Antibody design against a Cro/CI family transcriptional regulator

The target, a Cro/CI family transcriptional regulator from Pseudomonadota: MRSSLEAISEACRIVGGQAALSRNLGISSPTVNQWTTGIRQIPAERCPAIEKATGGAVTCEELRPDIDWAYLRGAAMRKLNVTASNL

The starting antibody Fv, numbered sequentially along each chain: VH: QVQLVQSGAEVKKPGSSVKVSCKASGGTFSNSIISWVRQAPGQGLEYLGYIVVLNGKTNYNEKFKGRVTITADKSTSTAYMELSSLRSEDTAVYYCARSIRGEYDPPGSFDVWGQGTMVTVSS VL: DVVMTQSPLSLPVTLGQPASISCRSSQSLLDDYGYTGLNWFQQRPGQSPRRLIYKVSDRSSGVPDRFSGSGSGTDFTLKISRVEAEDVGVYYCMQGLHDPLTFGQGTKLEIK

In silico complex, binder last:
């Protein structure tokens, strides 16, 4: 699994550069640059939009491996299972 | 209670190099950004560059590009700045300063400073 | 480079009186998260700098409440409500948002 810094750099490459990613996310190019240099952590809440911008090629799990994405992804399924049980 | 302790004063000849150390104690080194700033006698503060300790990524002020090298050793909690091709204009006190990596706080906060290292460049 | 301009550069003050230092940046220091990367440092004679204020107005631990910061965008102010003898030194603003990081010229505070 590639590092968080490799992951964000790859996301930039896939979408056409740091400026392109900044436009996709509606944030400034300096902010994206700070993520790529590592001087600032990528906010967990931004990771889904980055994954989406890359068409899934770069994942939330790669961008922030310290976050329990499996639990977050499972929350919607847990709600569906409870509703199905009640039927 | 985080402290940065720097190596001692140095006297160097023009054309040589100097390597200043900055040892961190009392806190997490791995989540630090260590920056280097200098101050010529009677002058203001001038930024040289930084290292992100976690991954070793560096960024240098373009004024010093090619002459400055910043490194870090996690095992000793020590950062280093090496300035090569010294000139008399490089005579200054060199400081290291720490910033903590975060998601939302602006970077470059310099919450802890070392005591400074006087580097004198003379024939 | 973002230029940081301080005024005044020399500030003689009577003990017990207020002091005010202005800092202006050539670009906005507001980030995408609504925080402003403006810091204030104090350098007492013969000492290394220490941080007084970060994010415009947040006091660092151990900094007396007579120090306060304010401002937004490109215009910022450091205030000392009542100057004490220990406040003698040079005060620097610094922007920590844009590469390269840049300092103001410094304001030398002296007791007259």

All structures and outcomes here are a model's predictions, and none comes from an experiment.

1. What happens when the starting design, the first template, receives VH D105Y, VH P107Y and VL L101G? The variant ranks about the same, so the template stays. In CDR-H3, VH 105 loses its backbone hydrogen bond to target R40. The tyrosine at VH 107 keeps the proline's packing against target Q34 and I39 but not R40, and VH Y104 loses its contacts with target P43 and its hydrogen bond to E45. New packing between VH P106 and target I39 may partly compensate. VL 101 has no lasting contact in either form.

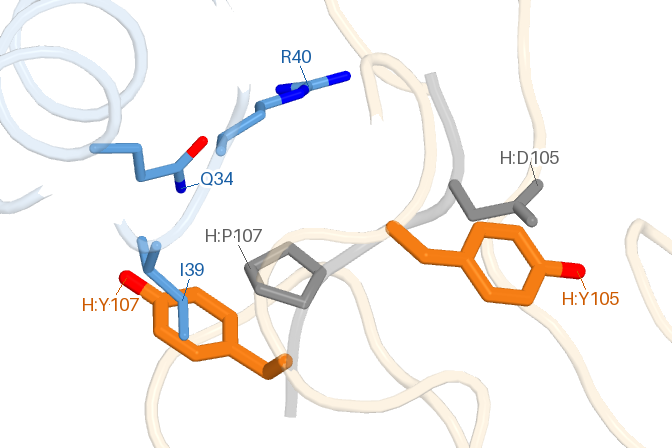
VH P107Y and D105Y near target Q34, I39 and R40, with old side chains gray, new ones orange and target residues blue. In every panel, a dashed line is a polar contact in that particular model; the text follows the consensus of the predictions, so the two can differ.

2. How does the template respond to VH Y50P, G102E and E103S? These changes are predicted to be neutral and are not kept. VH 50, in CDR-H2, gives up its contact with target I39. Glutamate at VH 102 preserves the main-chain hydrogen bond with target Q41, which needs no particular side chain. VH 103 exchanges its contacts, including a salt bridge to target R64, for hydrogen bonds to Q41 and R64, so a small polar residue may be an adequate substitute.

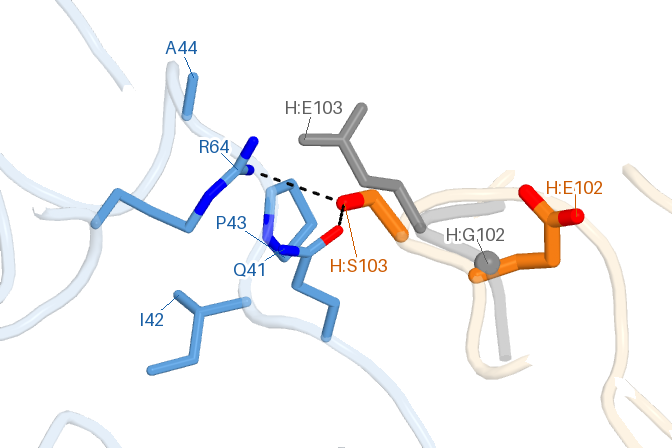
VH E103S and G102E beside target Q41, I42, P43, A44 and R64.

3. What do VH Y50W, VH N55D and VL D31R do together? The variant ranks far lower and is discarded. It has no reliable modelled placement, leaving only the old contacts as clues: VH Y50 against target I39, VH N55 against target L5, and a salt bridge from VL D31, in CDR-L1, to target R40. Turning that aspartate into arginine would bring two positive charges together, a plausible cause, although the other changes may contribute.

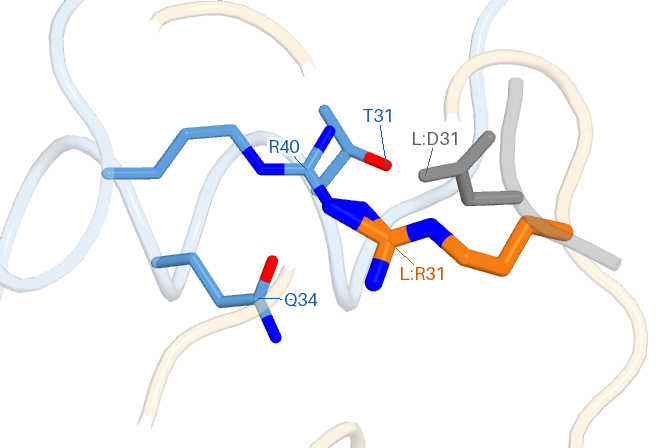
VL D31R with target T31, Q34 and R40.

4. How does VH Y50I fare alongside VL Y33S? This pair is predicted to bind worse, and the template is unchanged. The new arrangement is uncertain, but in the template the VL Y33 ring lies against target R40 and P43, a surface that serine is too small to cover. Because variant 2 tolerates losing VH Y50, suspicion falls more on the VL change.

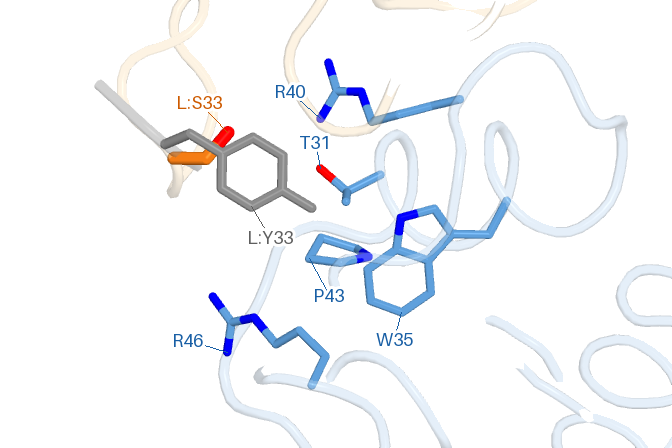
VL Y33S among target T31, W35, R40, P43 and R46.

5. Where does a variant with VH S32L, P106Q and P107Y stand? It ranks roughly level with the template, which remains in place. VH 32, in CDR-H1, makes no consistent contact, and VH 106 only grazes target R40 before and after. Tyrosine at VH 107 retains target I39 but loses Q34 and R40, and the VH Y104 backbone no longer bonds to target R40. Those contacts seem dispensable in this setting.

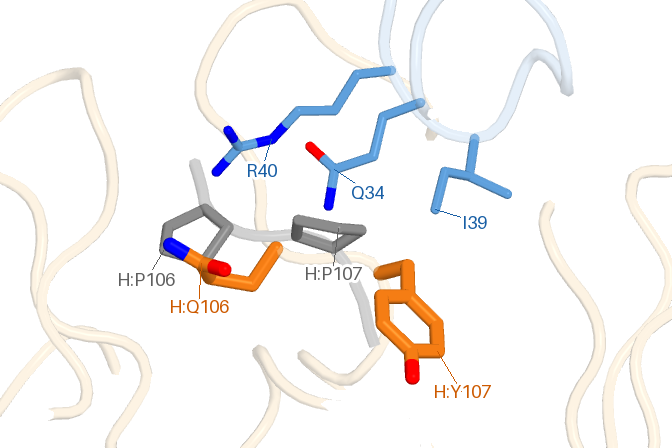
VH P107Y and P106Q beside target Q34, I39 and R40.

6. What follows from VH Y50T, N55L and K57L, all in CDR-H2? The result is expected to be a weaker binder and is set aside. The original residues rest against target I39, L5 and T37, respectively. Altering them together may spoil the loop's fit, but the complex is too uncertain to show which change matters.

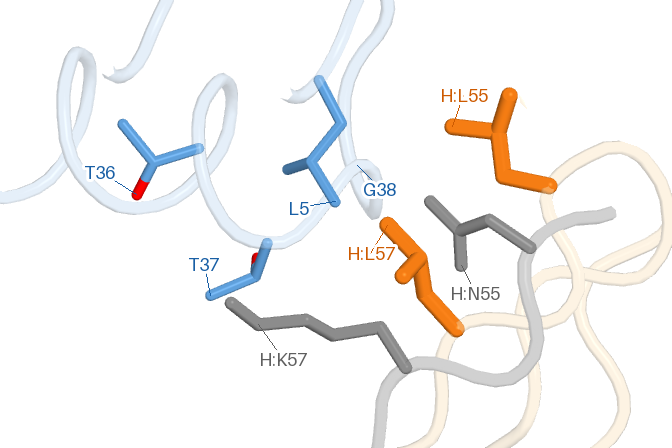
VH K57L and N55L near target L5, T36, T37 and G38.

7. What is the effect of VH L54I, I100R and D105S? The variant ranks higher and becomes the template. Neither VH 54 nor VH 100 holds a contact before or after, and serine at VH 105 keeps the backbone hydrogen bond to target R40. The new contact comes from VH R101, which now lies against target Q41. A subtle shift in the shape or charge of CDR-H3 could be responsible, though no single change can be credited.

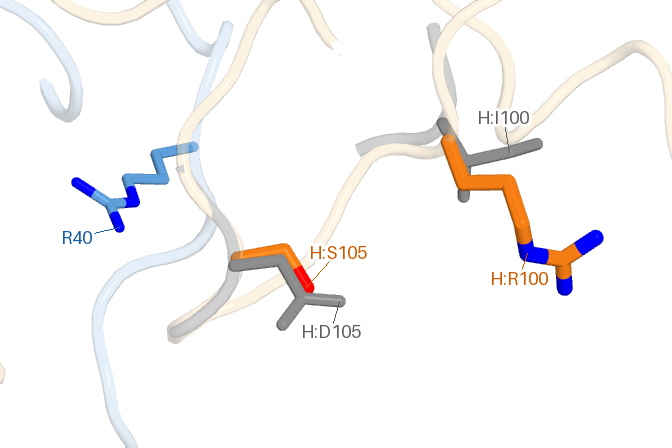
VH D105S and I100R with target R40.

8. How does this template take VH S105W, VH P106D and VL Y33D? The combination is predicted to be strongly deleterious and is dropped. No dependable complex emerges. In the template, VL Y33 hydrogen-bonds to target W35 and covers R40 and P43, which aspartate is unlikely to reproduce. Tryptophan also adds considerable bulk where the VH 105 backbone meets target R40, and VH 106 sits close by, so the surroundings of that arginine may be disturbed from several sides.

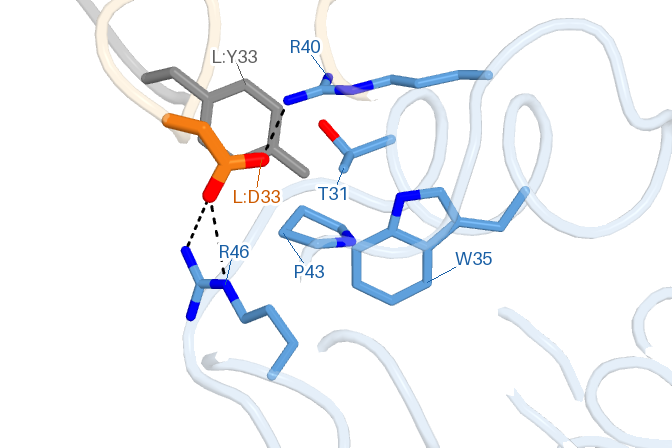
VL Y33D among target T31, W35, R40, P43 and R46.

9. What comes of VH N55P with VL Y35D and G96T? The variant is predicted to bind better, and all three changes enter the template. Proline at VH 55 settles against target L5, a nonpolar partner that asparagine only brushes. In CDR-L3, VL T96 gains a backbone hydrogen bond to target Q34, while VL 35 remains without a lasting contact. VH Y50 now hydrogen-bonds to target T37, VH N59 also meets T37, and VH E103 rests against target Q41, though VH V52 loses target I39. The benefit may be spread across these adjustments.

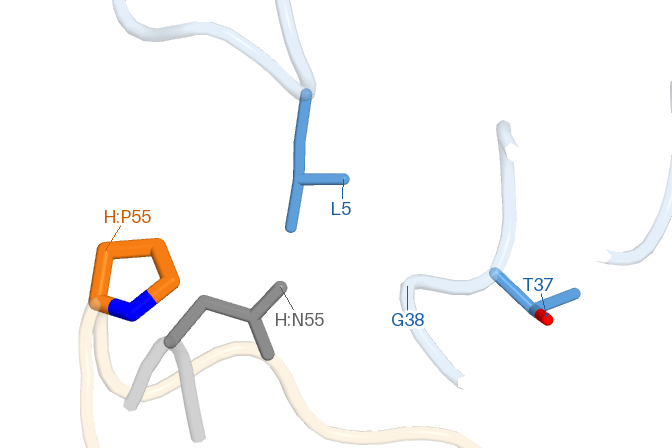
VH N55P beside target L5, T37 and G38.

10. Where do VH G102Q, VH P107F and VL D99Q leave the design? It is expected to be a much weaker binder, so the template stands. There, VH G102 pairs its backbone with target Q41, VH P107 sits against target Q34, I39 and R40, and VL D99 skims target N33. The variant cannot be placed with confidence, and these contacts do not explain the drop: earlier variants tolerate similarly sized residues at both VH 102 and VH 107.

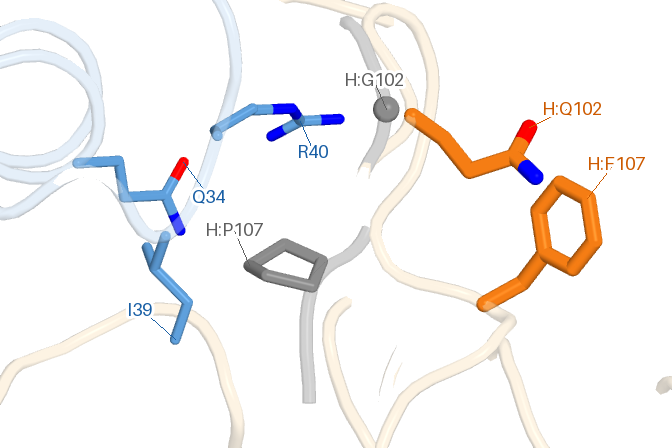
VH P107F and G102Q, overlaid on the template's pose, near target Q34, I39 and R40.

11. What about VH G102L, S105D and G108S, all in CDR-H3? This variant ranks far lower and is not adopted. VH 102 loses its main-chain hydrogen bond with target Q41, and its neighbours VH R101 and E103 lose packing against target Q41 and P43, respectively. VL Y33 also loses target T31. VH 105 and 108 keep their contacts, which suggests that the trouble lies in displacing the stretch around VH 102, without proving leucine alone responsible.

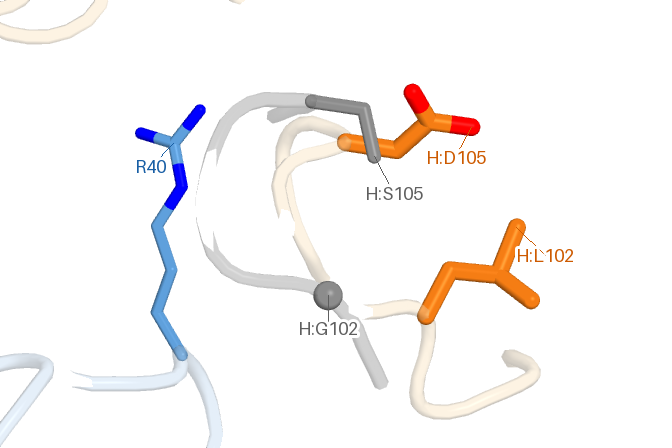
VH G102L and S105D with target R40.

12. How do VH K57Y, VH S105Y and VL Y33D compare with the template? Together they are predicted to be deleterious and are left behind. VL D33 forms a salt bridge with target R40 but forfeits the tyrosine's packing and its hydrogen bond to target W35. VH 57 keeps target L5 while losing T37, and VH 105 loses its backbone bond to target R40. An added charge pair apparently cannot repay these losses.

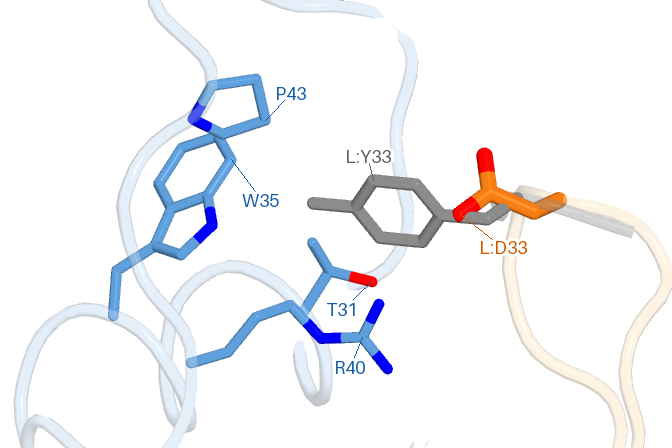
VL Y33D beside target T31, W35, R40 and P43.

13. What results from pairing VH R101Q with VL D32R? The variant is predicted to bind much worse and is rejected. Its position on the target is unresolved. In the template, VL D32 nestles against target I27 and S28 and hydrogen-bonds to S28, including its backbone, and to T31. A long hydrogen-bond donor such as arginine probably cannot replace this short acceptor. The VH change also puts at risk the bond from VH R101 to the target G38 backbone, so either change could matter.

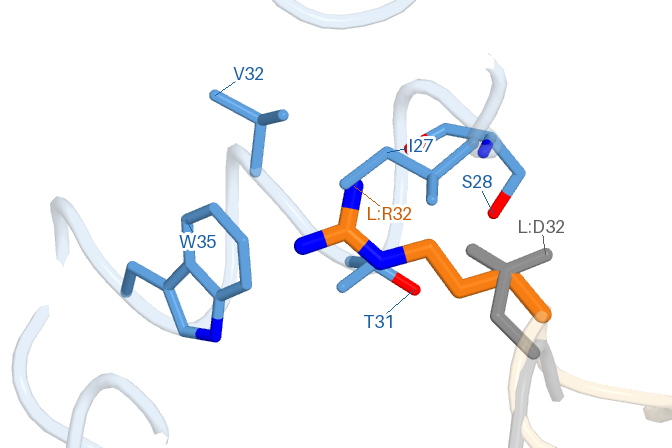
VL D32R, overlaid on the template's pose, with target I27, S28, T31, V32 and W35.

14. How do VH S32L and P106D perform as a pair? They are predicted to be beneficial, and the variant becomes the template. The contacts do not show why. Neither new residue holds onto the target, VH P107 loses target Q34, VL Y33 loses target T31, and VH E103 comes near the like-charged target E45. An effect on loop shape is possible. VH P106D also appears in variant 8, showing that a group's outcome need not apply to each member.

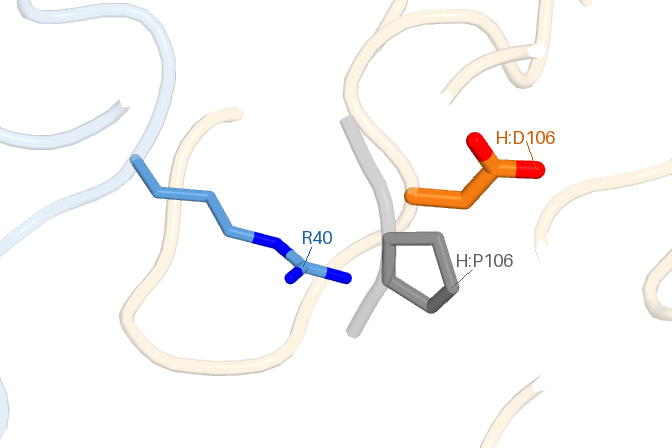
VH P106D with target R40.

15. What happens with VH E103T and P107E? The variant ranks lower, and neither change is kept. Threonine at VH 103 hydrogen-bonds to target Q41 but lacks the salt bridge to R64 and the bond to the A44 backbone. Glutamate at VH 107 leaves the nonpolar target I39, and VH S105 loses its backbone bond to target R40. Since variant 2 tolerates losing the same salt bridge, the charge at VH 107 may be the larger problem.

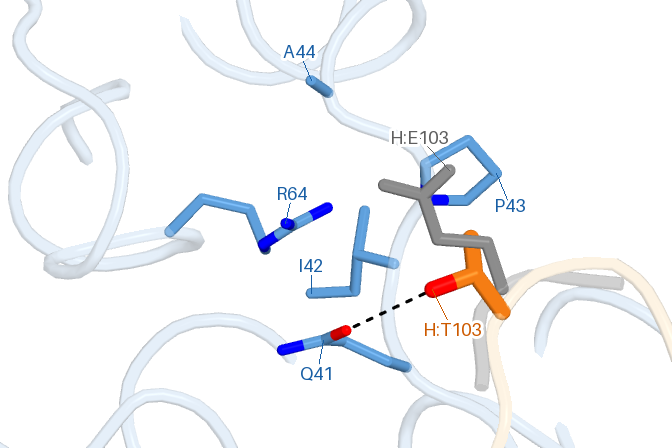
VH E103T near target Q41, I42, P43, A44 and R64.

16. What is the outcome of replacing three tyrosines through VH Y50I, VH Y104S and VL Y33S? A much weaker binder is expected, so the template is retained. Isoleucine at VH 50 still reaches target I39 but cannot hydrogen-bond to T37. Neither serine keeps a contact: VH 104 loses target P43 and E45, and VL 33 loses target W35, R40 and P43. VH R101 and S105 lose contacts too, suggesting that the rings also help seat CDR-H3.

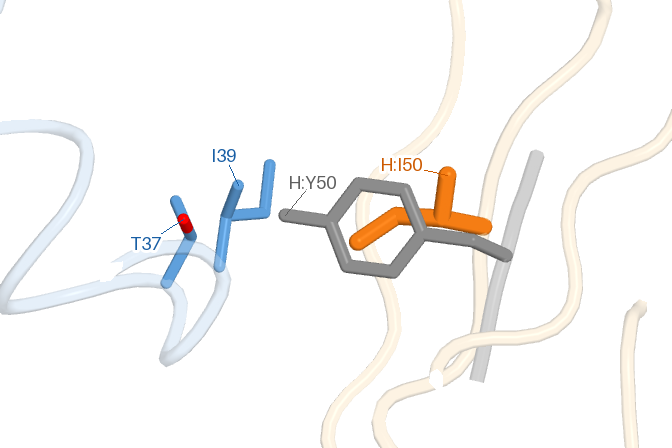
VH Y50I beside target T37 and I39.

The best design is variant 14, which ranks far higher than the start and has a moderately confident predicted interface. It carries VH S32L, L54I, N55P, I100R, D105S and P106D, with VL Y35D and G96T.

Its sequence: VH: QVQLVQSGAEVKKPGSSVKVSCKASGGTFSNLIISWVRQAPGQGLEYLGYIVVIPGKTNYNEKFKGRVTITADKSTSTAYMELSSLRSEDTAVYYCARSRRGEYSDPGSFDVWGQGTMVTVSS VL: DVVMTQSPLSLPVTLGQPASISCRSSQSLLDDYGDTGLNWFQQRPGQSPRRLIYKVSDRSSGVPDRFSGSGSGTDFTLKISRVEAEDVGVYYCMQTLHDPLTFGQGTKLEIK

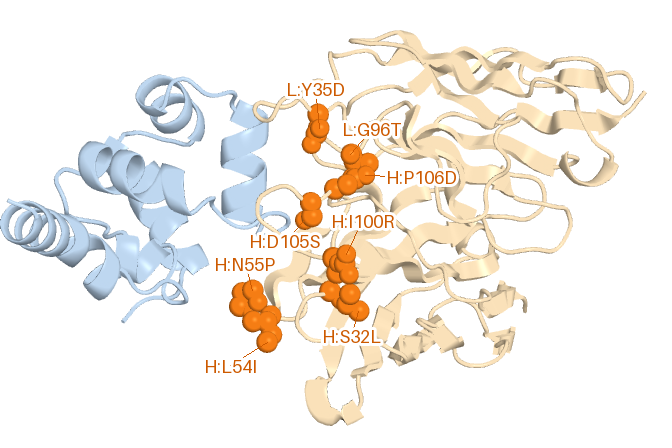
The final complex, with the target pale blue, the binder pale orange and side chains that differ from the start as orange spheres.

The predictions favor a binder that surrounds the target loop from G38 to P43. In CDR-L1, that means an acid at VL 31 for target R40, a short hydrogen-bond acceptor at VL 32 for target S28 and T31, and tyrosine at VL 33 for target W35, R40 and P43. In CDR-H3, they favor arginine at VH 101, a polar residue at VH 103 that reaches target R64, tyrosine at VH 104, and an uncharged residue such as proline at VH 107 against target I39. Backbone hydrogen bonds from VH 102 and 105 to target Q41 and R40, and from VL 96 and 97 to target Q34, support this core. At its edge, VH P55 offers target L5 a nonpolar surface, and VH Y50 spans target T37 and I39.

The predictions disfavor combinations that put arginine at VL 31 or 32, remove the VL 33 ring, place an acid at VH 107 or pull VH 102 off target Q41. Each preference is inferred from grouped changes, and the groups that help preserve the central side chains while adjusting the residues around them.